# Minibinder variants against a Thermococcus DUF835 protein

The starting design was a largely helical, 91-residue minibinder that could not be placed reliably on its target, a DUF835 domain-containing protein from Thermococcus. All structures and binding outcomes here were computed, not measured.

Target sequence: MPALKEIAELDSGVVLITGDAKRLVRMYLTEWSRRGKTILIEYIPFQIDGEVYIGSPYEGTSFDAYRIVNPLSRSKAEREKLHRWLARNRDKLILLYEGKYVKDSITRYAIRELIDYLIAYKRETVGFERIDVMRFEDGKIVESRTYVRRR

Starting binder: SKVSGPGSPVEELLSLEGLSEAEQKDHVRQSFNVAAEKNKKNPKVAPMAEYTDEELMKMSLDELYKLDSKAMIAGMEAELDAGAEAEAAEN

The two are predicted to dock like this:
């Protein structure tokens, strides 16, 4: 399965994860840490195995991979600051986590130009969950895969 | 067996554990039908091939995933384009 496995093996790029998906966020940060990435986490610590630091996304703190929380729910000024920061950090591995269901956030923030992957998690009724994975190239979706599993 | 690196936990999470192939097919067919009906009502989405329930029932799981992916991409592209237009108009 190329899309989800590809993300676990990335060396650089921007991954947006949306929905009530803290488990997926923890899984990817853990896998990246196991691969030797130094993980920097904005604000709230996760319980992951490996070397983890808490820091500011806009300072010159050294890191290989970084988690940013609620980037799409911020003010226009904060989103513009994030845009500039992402443009300057194209060689990094960046995980953007938005806890709300994505649709309104994506449409209000022209995110397609900034991300390489979108993972949208949705809890289905009757005990199932859905994970939609999309790969972007030059602001266009070029691949999509849906996973449905029992919770 | 458990010596694989980053791929093992992801593959275990996404193995569709607990679903039979028939259950997986049912969910993907339902996903596709919902996406297709939504796209059909959206004038910004180009017309897509329609399938009867019987035709969908005969498809393999891999065929159903590919079909669902195409419907999802079409719908998401239309929503992203609409959002970008709306944000540009606010400026």
């Amino acid at each position: 399965m190329p899309a989800l496995k590809e993300i676990a093996e990335l060396d650089s790029g921007v991954v947006l994860i949306t929905g009530d998906a803290k488990r997926l966020v923890r899984m990817y940060l853990t896998e990246w840490s196991r691969r030797g990435k130094t993980i920097l986490i904005e604000y709230i610590p996760f319980q992951i195995d490996g070397e983890v630091y808490i820091g500011s996304p806009y300072e010159g703190t050294s890191f290989d991979a970084y988690r940013i929380v609620n980037p799409l729910s911020r003010s226009k000024a904060e989103r513009e600051k994030l845009h500039r920061w992402l443009a300057r950090n194209r060689d990094k591995l960046i995980l953007l986590y938005e806890g709300k269901y994505v649709k309104d956030s994506i449409t209000r923030y022209a995110i397609r130009e900034l991300i390489d992957y979108l993972i949208a998690y949705k809890r289905e009724t009757v005990g199932f969950e859905r994970i939609d994975v999309m790969r972007f190239e030059d602001g266009k979706i070029v691949e999509s895969r849906t996973y449905v599993r029992r919770r | 067996s458990k010596v694989s690196g980053p791929g093992s936990p992801v593959e275990e999470l996404l193995s569709l554990e607990g679903l039979s192939e028939a259950e997986q097919k049912d969910h993907v067919r339902q996903s596709f039908n919902v996406a297709a009906e939504k796209n059909k009502k959206n004038p910004k989405v180009a017309p897509m091939a329609e399938y009867t329930d019987e035709e969908l029932m005969k498809m393999s799981l891999d065929e159903l995933y590919k079909l669902d992916s195409k419907a999802m991409i079409a719908g998401m592209e239309a929503e992203l384009d609409a959002g970008a237009e709306a944000e540009a108009a606010e400026n």

Each variant was compared with its parent, the best design up to that point. Substitutions always refer to the binder.

## 1. L16D, E23Y, G83A

Binder Leu16 (helix 1), Glu23 (helix 2) and Gly83 (helix 4) had no assignable contacts. With these substitutions, the modelled complex seemed more loosely bound. Placement remained uncertain, so contacts could not explain the loss.

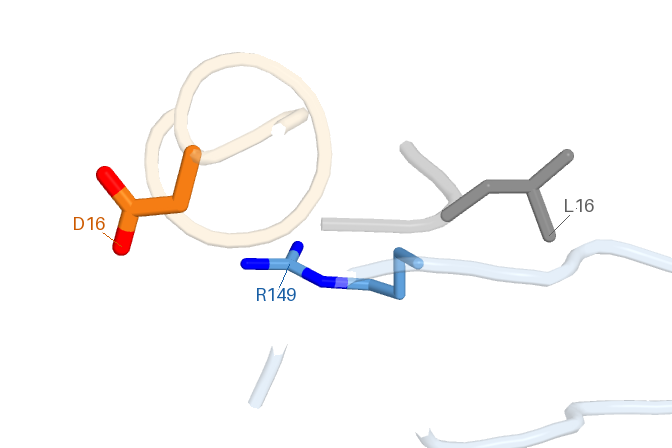
L16D near target Arg149, with the parent laid onto the new pose (old side chain gray, new orange, target residues blue). Here and below, any dashes link polar atoms that lie close in one sampled model; the text goes by what most predictions agree on, which may be fewer bonds.

## 2. V10Q, E23D, E77D

Binder Val10 (helix 1), Glu23 and Glu77 (helix 4) likewise lacked defined partners. The predicted outcome against the parent was a loss. No dependable pose emerged to suggest why.

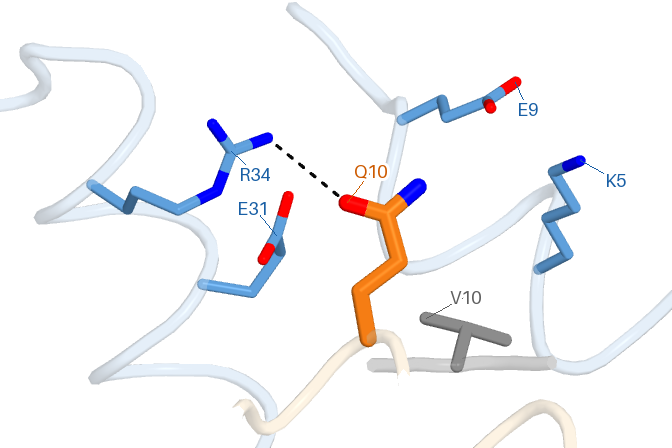
V10Q near target Lys5, Glu9, Glu31 and Arg34, with the parent laid onto the new pose.

## 3. L13W, G18D, S31P

Contacts were also unknown for binder Leu13 (helix 1), Gly18 (loop) and Ser31 (helix 2). This variant was expected to bind more weakly than the parent. It still could not be placed, and proline may have disturbed helix 2.

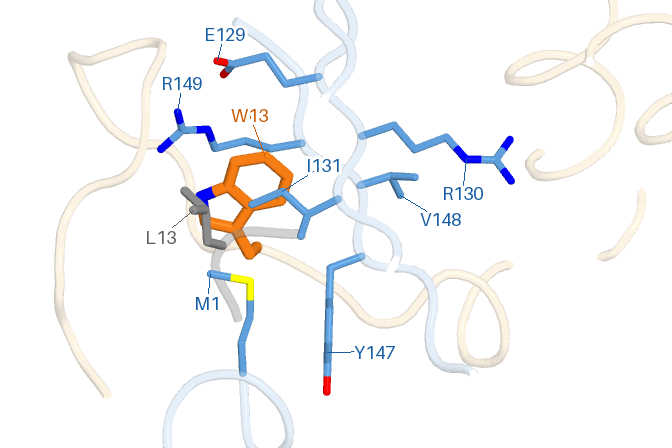
L13W near target Ile131, Tyr147 and Arg149, with the parent laid onto the new pose.

## 4. M72Q

Binder Met72, in helix 4, had no established partner. Predicted binding was greatly improved, and the variant became the parent.

The binder now had a defined pose, with Gln72 hydrogen-bonding to target Arg130. An amide can accept a good hydrogen bond from arginine, which may have suited this charged surface better than methionine did.

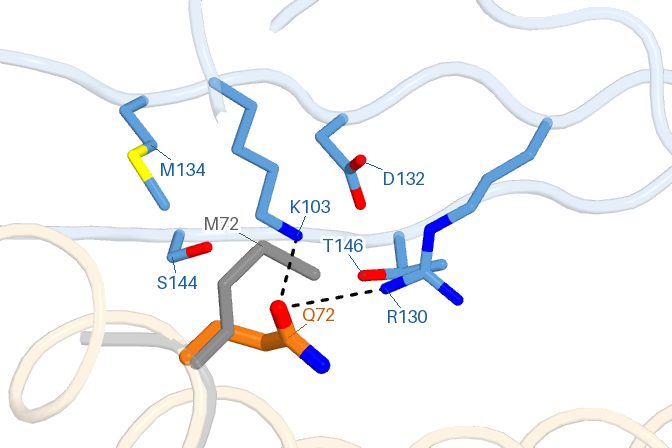
M72Q among target Arg130, Asp132, Met134 and Ser144.

## 5. L13E, H27E, I73L

Binder Leu13 lay against target Leu24, Met27, Ile131 and Arg149. His27 (helix 2) met target Phe128 and Val148, and Ile73 (helix 4) met target Ile141, Glu143 and Ser144. The computed verdict was strongly detrimental. The pose became uncertain, plausibly because two carboxylates had entered largely hydrophobic patches.

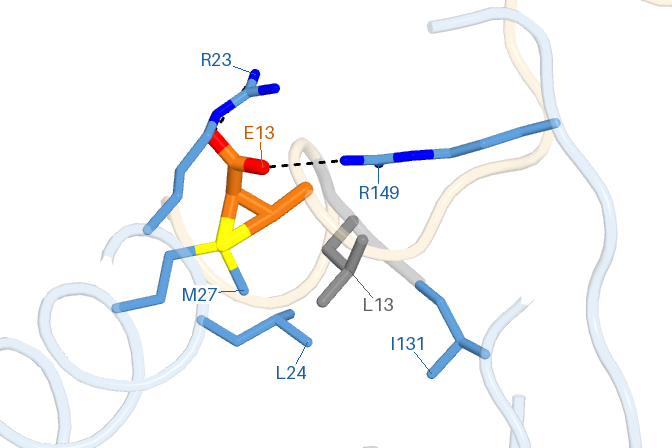
L13E near target Leu24, Met27, Ile131 and Arg149.

## 6. I73F

Only binder Ile73 changed, where it rested on target Ile141, Glu143 and Ser144. Carrying I73F, the binder was predicted to bind far worse than the parent. Reliable placement was lost, suggesting that an aromatic ring fitted poorly against this strand.

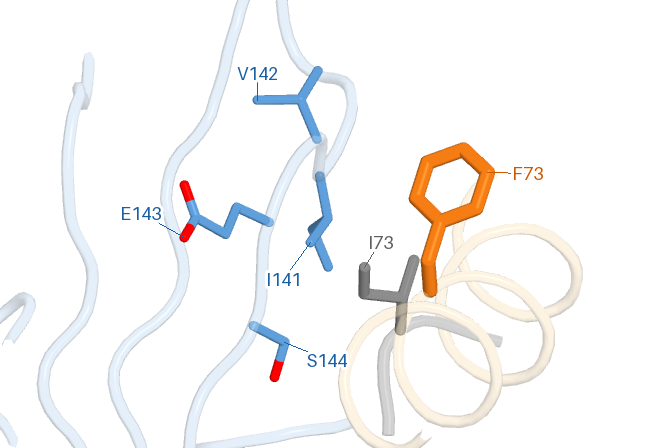
I73F beside target Ile141, Val142, Glu143 and Ser144.

## 7. S8Q, E79M, L80N

Binder Ser8, in a loop, hydrogen-bonded to target Glu31. In helix 4, Glu79 grazed target Lys103 and Leu80 sat against target Arg112 and Phe136. With these substitutions, the modelled complex seemed much more loosely bound.

In a shifted pose, Gln8 had no lasting partner, Met79 met target Asp104, and Asn80 hydrogen-bonded to target Arg112. Binder Glu77 lost its packing with target Ile141, and binder Asp81 its salt bridge to Arg112, so helix 4 was probably less well anchored.

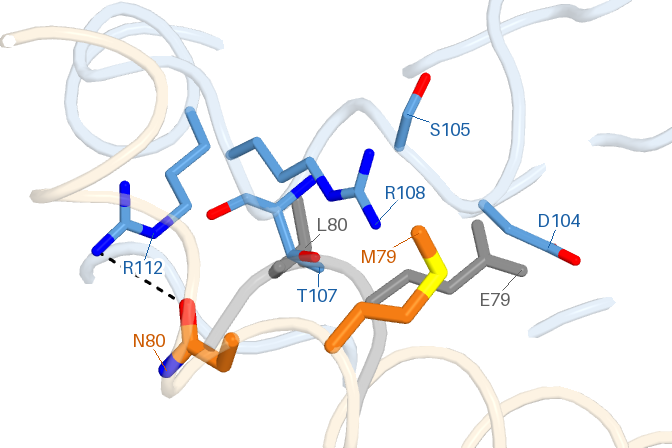
L80N and E79M near target Asp104 and Arg112, with the parent laid onto the new pose.

## 8. E12M, E77K, E79D

Binder Glu12 (helix 1) brushed target Arg23 and Arg149, as Glu79 did target Lys103. Binder Glu77 formed a salt bridge with target Arg112 and held target Ile141 through packing and a hydrogen bond to its backbone. The predicted outcome was a large loss. No clear pose remained, and repulsion between binder Lys77 and target Arg112 may have contributed.

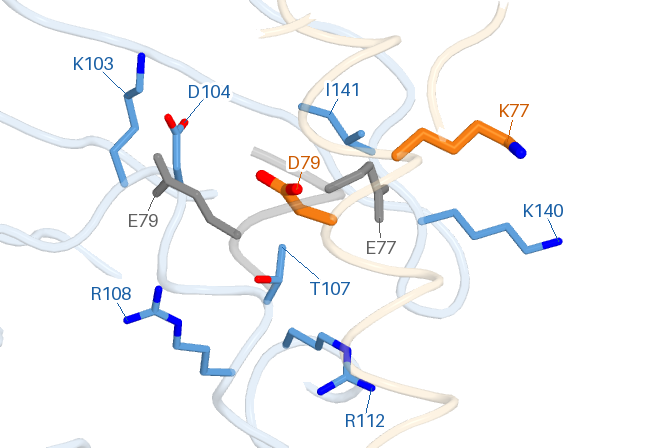
E77K and E79D near target Lys103, Arg112 and Ile141.

## 9. E17D, H27F, A84E

Binder Glu17 (helix 1) had no consistent contact, His27 rested on target Phe128 and Val148, and Ala84 (helix 4) on target Tyr109. The variant was expected to bind more tightly and became the parent.

Asp17 stayed free, and Phe27 kept target Val148. Glu84 met target Thr107 and formed a salt bridge with target Arg112, while binder Leu80 gained target Lys103. The added charge pair was a plausible cause, though it was not tested alone.

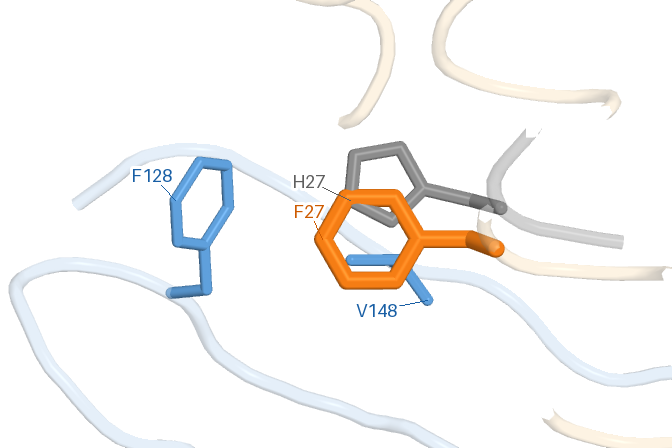
H27F beside target Phe128 and Val148.

## 10. E12Q, M76F, L80W

Binder Glu12 grazed target Arg23 and Arg149, Met76 (helix 4) covered target Met134 and Ile141, and Leu80 nestled among target Lys103, Ile106, Arg112 and Phe136. Predicted binding was severely impaired. The binder could no longer be placed reliably, perhaps because two aromatic rings overcrowded this face of helix 4.

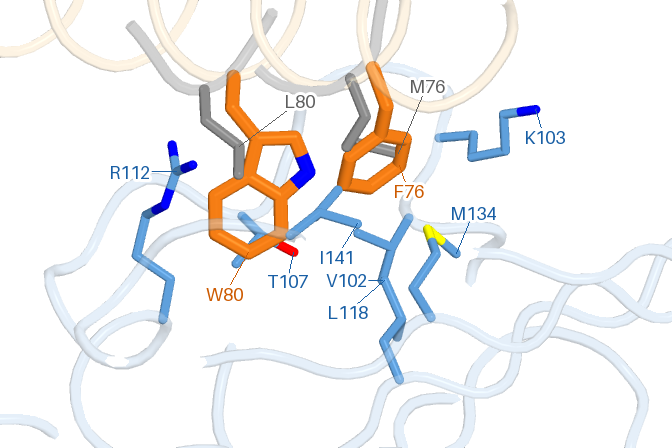
L80W and M76F near target Lys103, Arg112, Met134 and Ile141.

## 11. S8Y, E77S, D81E

Binder Ser8 skimmed target Glu31 and Arg34. In helix 4, Glu77 and Asp81 paired with target Arg112, and Glu77 also held target Ile141. The computed verdict was strongly detrimental.

The pose moved, and Tyr8 lay against target Arg23, Met27 and Arg149 while hydrogen-bonding to target Glu129. Ser77 only grazed Ile141, Glu81 had no stable partner, and binder Leu19, Leu80 and Glu87 lost contacts. The tyrosine apparently could not offset the lost salt bridges and packing.

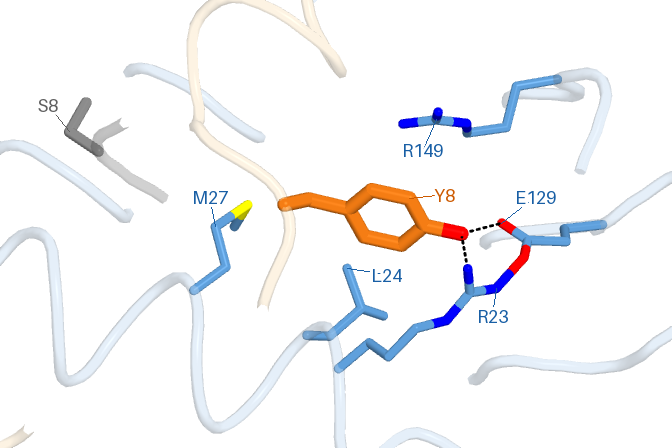
S8Y near target Arg23, Met27, Glu129 and Arg149, with the parent laid onto the new pose.

## 12. V3P, L16Q, Q72M

Binder Val3 (loop) was free, Leu16 brushed target Val148, and Gln72 by now only skimmed target Arg130, Met134 and Ser144. Carrying these substitutions, the binder was predicted to bind far worse.

Pro3 grazed target Arg34, Gln16 had no lasting contact, and Met72 lay against target Asp132. Contacts also rearranged around binder Glu11, Leu80 and Glu84. The loss fitted the earlier preference for Gln72, although the other substitutions may have contributed.

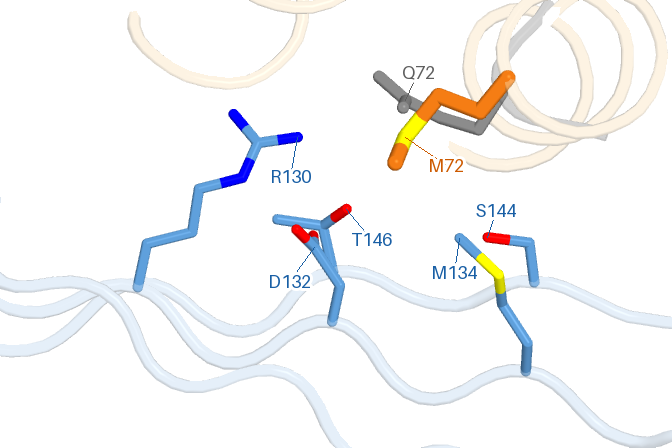
Q72M among target Arg130, Asp132, Met134 and Ser144.

## 13. E23Y, D68E, L80E

Binder Glu23 formed a salt bridge with target Arg150, Asp68 (helix 4) hydrogen-bonded to target Thr146, and Leu80 occupied the site around target Ile106 and Phe136. With these substitutions, the modelled complex seemed much looser. Its pose was uncertain, possibly because a charge pair and hydrophobic packing were removed together.

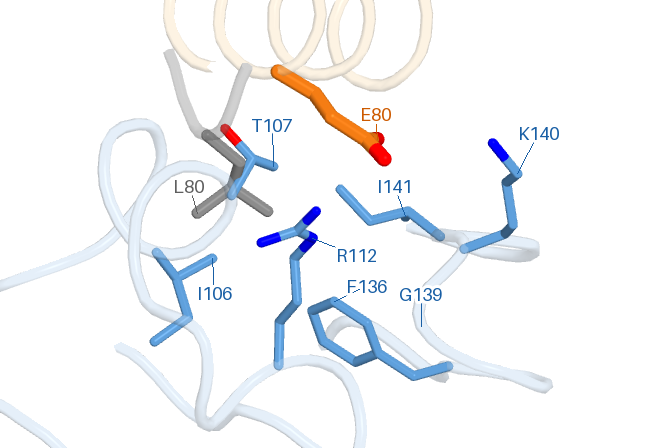
L80E near target Ile106, Arg112 and Phe136.

## 14. P6L, L14N, L80R

Binder Pro6 (loop) and Leu14 (helix 1) had no regular partners, whereas Leu80 met target Lys103, Ile106, Arg112 and Phe136. The predicted outcome was a large loss.

Leu6 brushed target Arg34 and Asn14 stayed free. Arg80 made hydrogen bonds with target Thr107 and Gly139 but brought positive charge close to target Arg112. The pose shifted, adding some contacts while separating binder Glu77 from Arg112. Charge repulsion was a likely contributor.

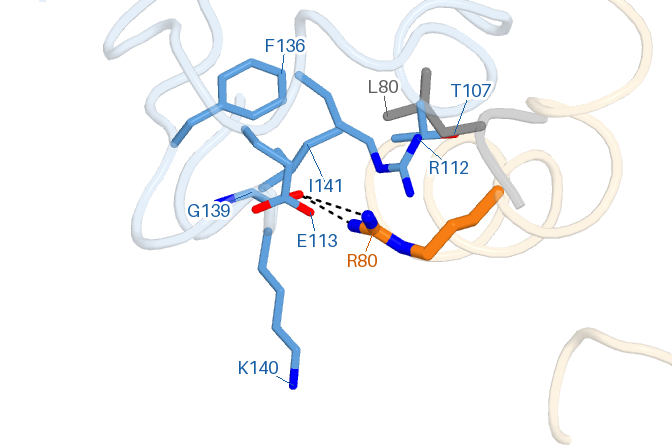
L80R near target Thr107, Arg112 and Gly139.

## 15. L16I, G18A, Y65F

Binder Leu16 grazed target Val148, the Gly18 backbone hydrogen-bonded to target Arg150, and Tyr65 (helix 4) brushed target Thr146. The variant was expected to bind much more weakly.

Ile16 met target Tyr147 and Val148, and Phe65 met target Arg145, but Ala18 lost the hydrogen bond. Binder Leu80 and Glu84 also lost some packing. The loop may have needed glycine's flexibility, though the contacts did not clearly explain so large a loss.

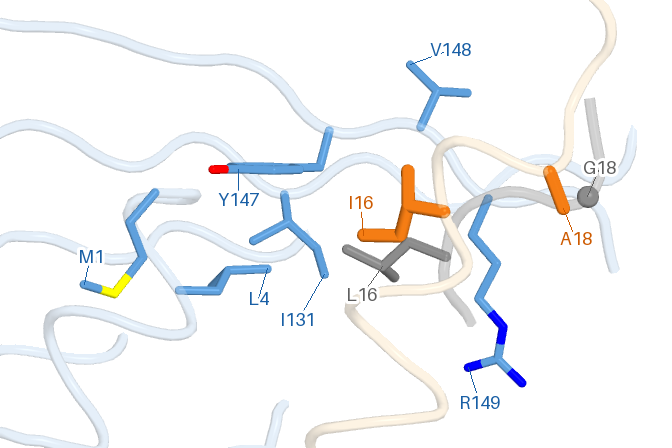
L16I and G18A near target Tyr147, Val148 and Arg149.

## 16. K2L, L16Y, V28I

Binder Lys2 (loop) and Val28 (helix 2) had no persistent contacts, and Leu16 only skimmed target Val148. Predicted binding was improved, and the variant became the parent.

Tyr16 lay against target Ile131 and Arg149, hydrogen-bonded to target Glu129, and made a backbone-to-backbone hydrogen bond with Val148. Ile28 reached target Thr146, while Leu2 stayed free. Binder Ser15 gained a hydrogen bond to target Arg149 as Gly18 lost its own to target Arg150. Tyrosine's ring and hydroxyl plausibly suited this mixed surface, but its effect was not isolated.

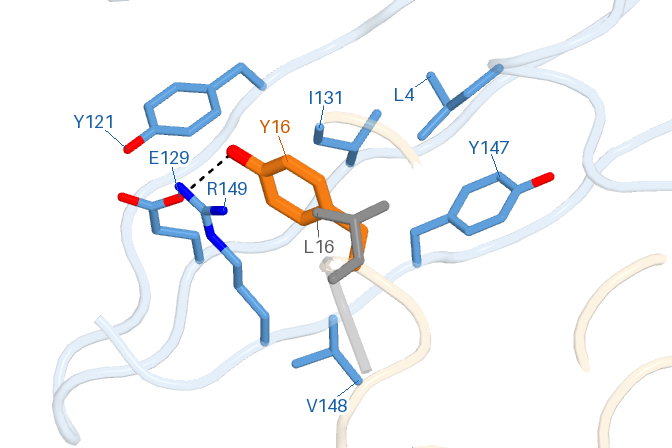
L16Y among target Glu129, Ile131, Val148 and Arg149.

## 17. R29I

Binder Arg29, in helix 2, made no sustained contact with the target. Carrying R29I, the binder was predicted to bind worse than the parent. Ile29 made none either, so the interface did not explain the result.

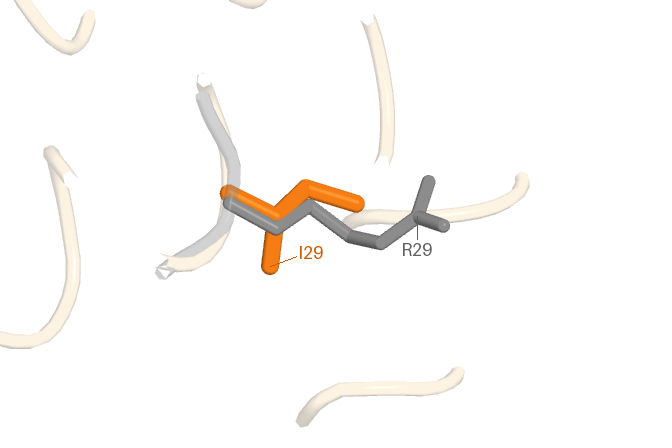
R29I, with no target residue close enough to be drawn.

## The resulting design

Variant 16 was the best overall, predicted to bind far better than the start and with a confidently modelled interface. It carried M72Q, then E17D, H27F and A84E, then K2L, L16Y and V28I.

Final binder: SLVSGPGSPVEELLSYDGLSEAEQKDFIRQSFNVAAEKNKKNPKVAPMAEYTDEELMKMSLDELYKLDSKAQIAGMEAELDAGEEAEAAEN

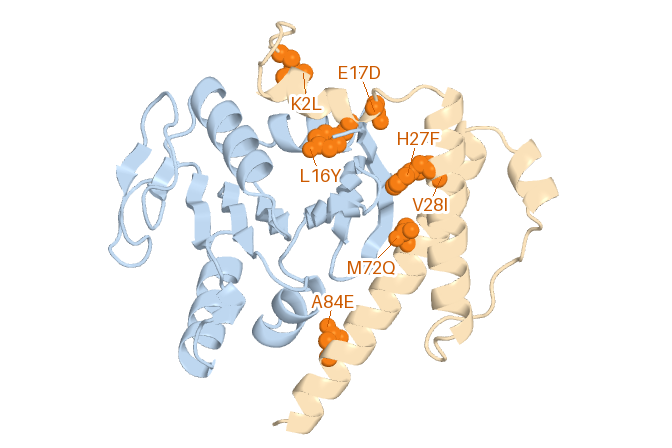
The whole final complex, with the target pale blue, the binder pale orange and side chains that differ from the start as orange spheres.

## What the predictions favored

Along binder helix 4, the predictions favored acidic Glu77, Asp81 and Glu84 around target Arg112. Beside them, medium-sized nonpolar side chains supplied the packing: binder Ile73 and Met76 over target Ile141, and binder Leu80 against target Ile106 and Phe136. Glutamine in place of methionine at binder position 72 was the only gain traced to a single substitution, although its hydrogen bond did not persist.

Elsewhere, the favored binder placed nonpolar Pro9 and Leu13 on target Met27, and Leu19 and Phe27 on target Val148. Its Tyr16 combined packing with hydrogen bonding, while its acids at positions 12, 17 and 23 paired with target arginines.

The predictions directly disfavored Phe73 and Ile29 in the binder. Evidence from combined substitutions, which was less specific, also argued against replacing binder Leu80 or Gly18, removing the acid at 77, adding aromatic bulk at 76, or placing carboxylates at 13 and 27.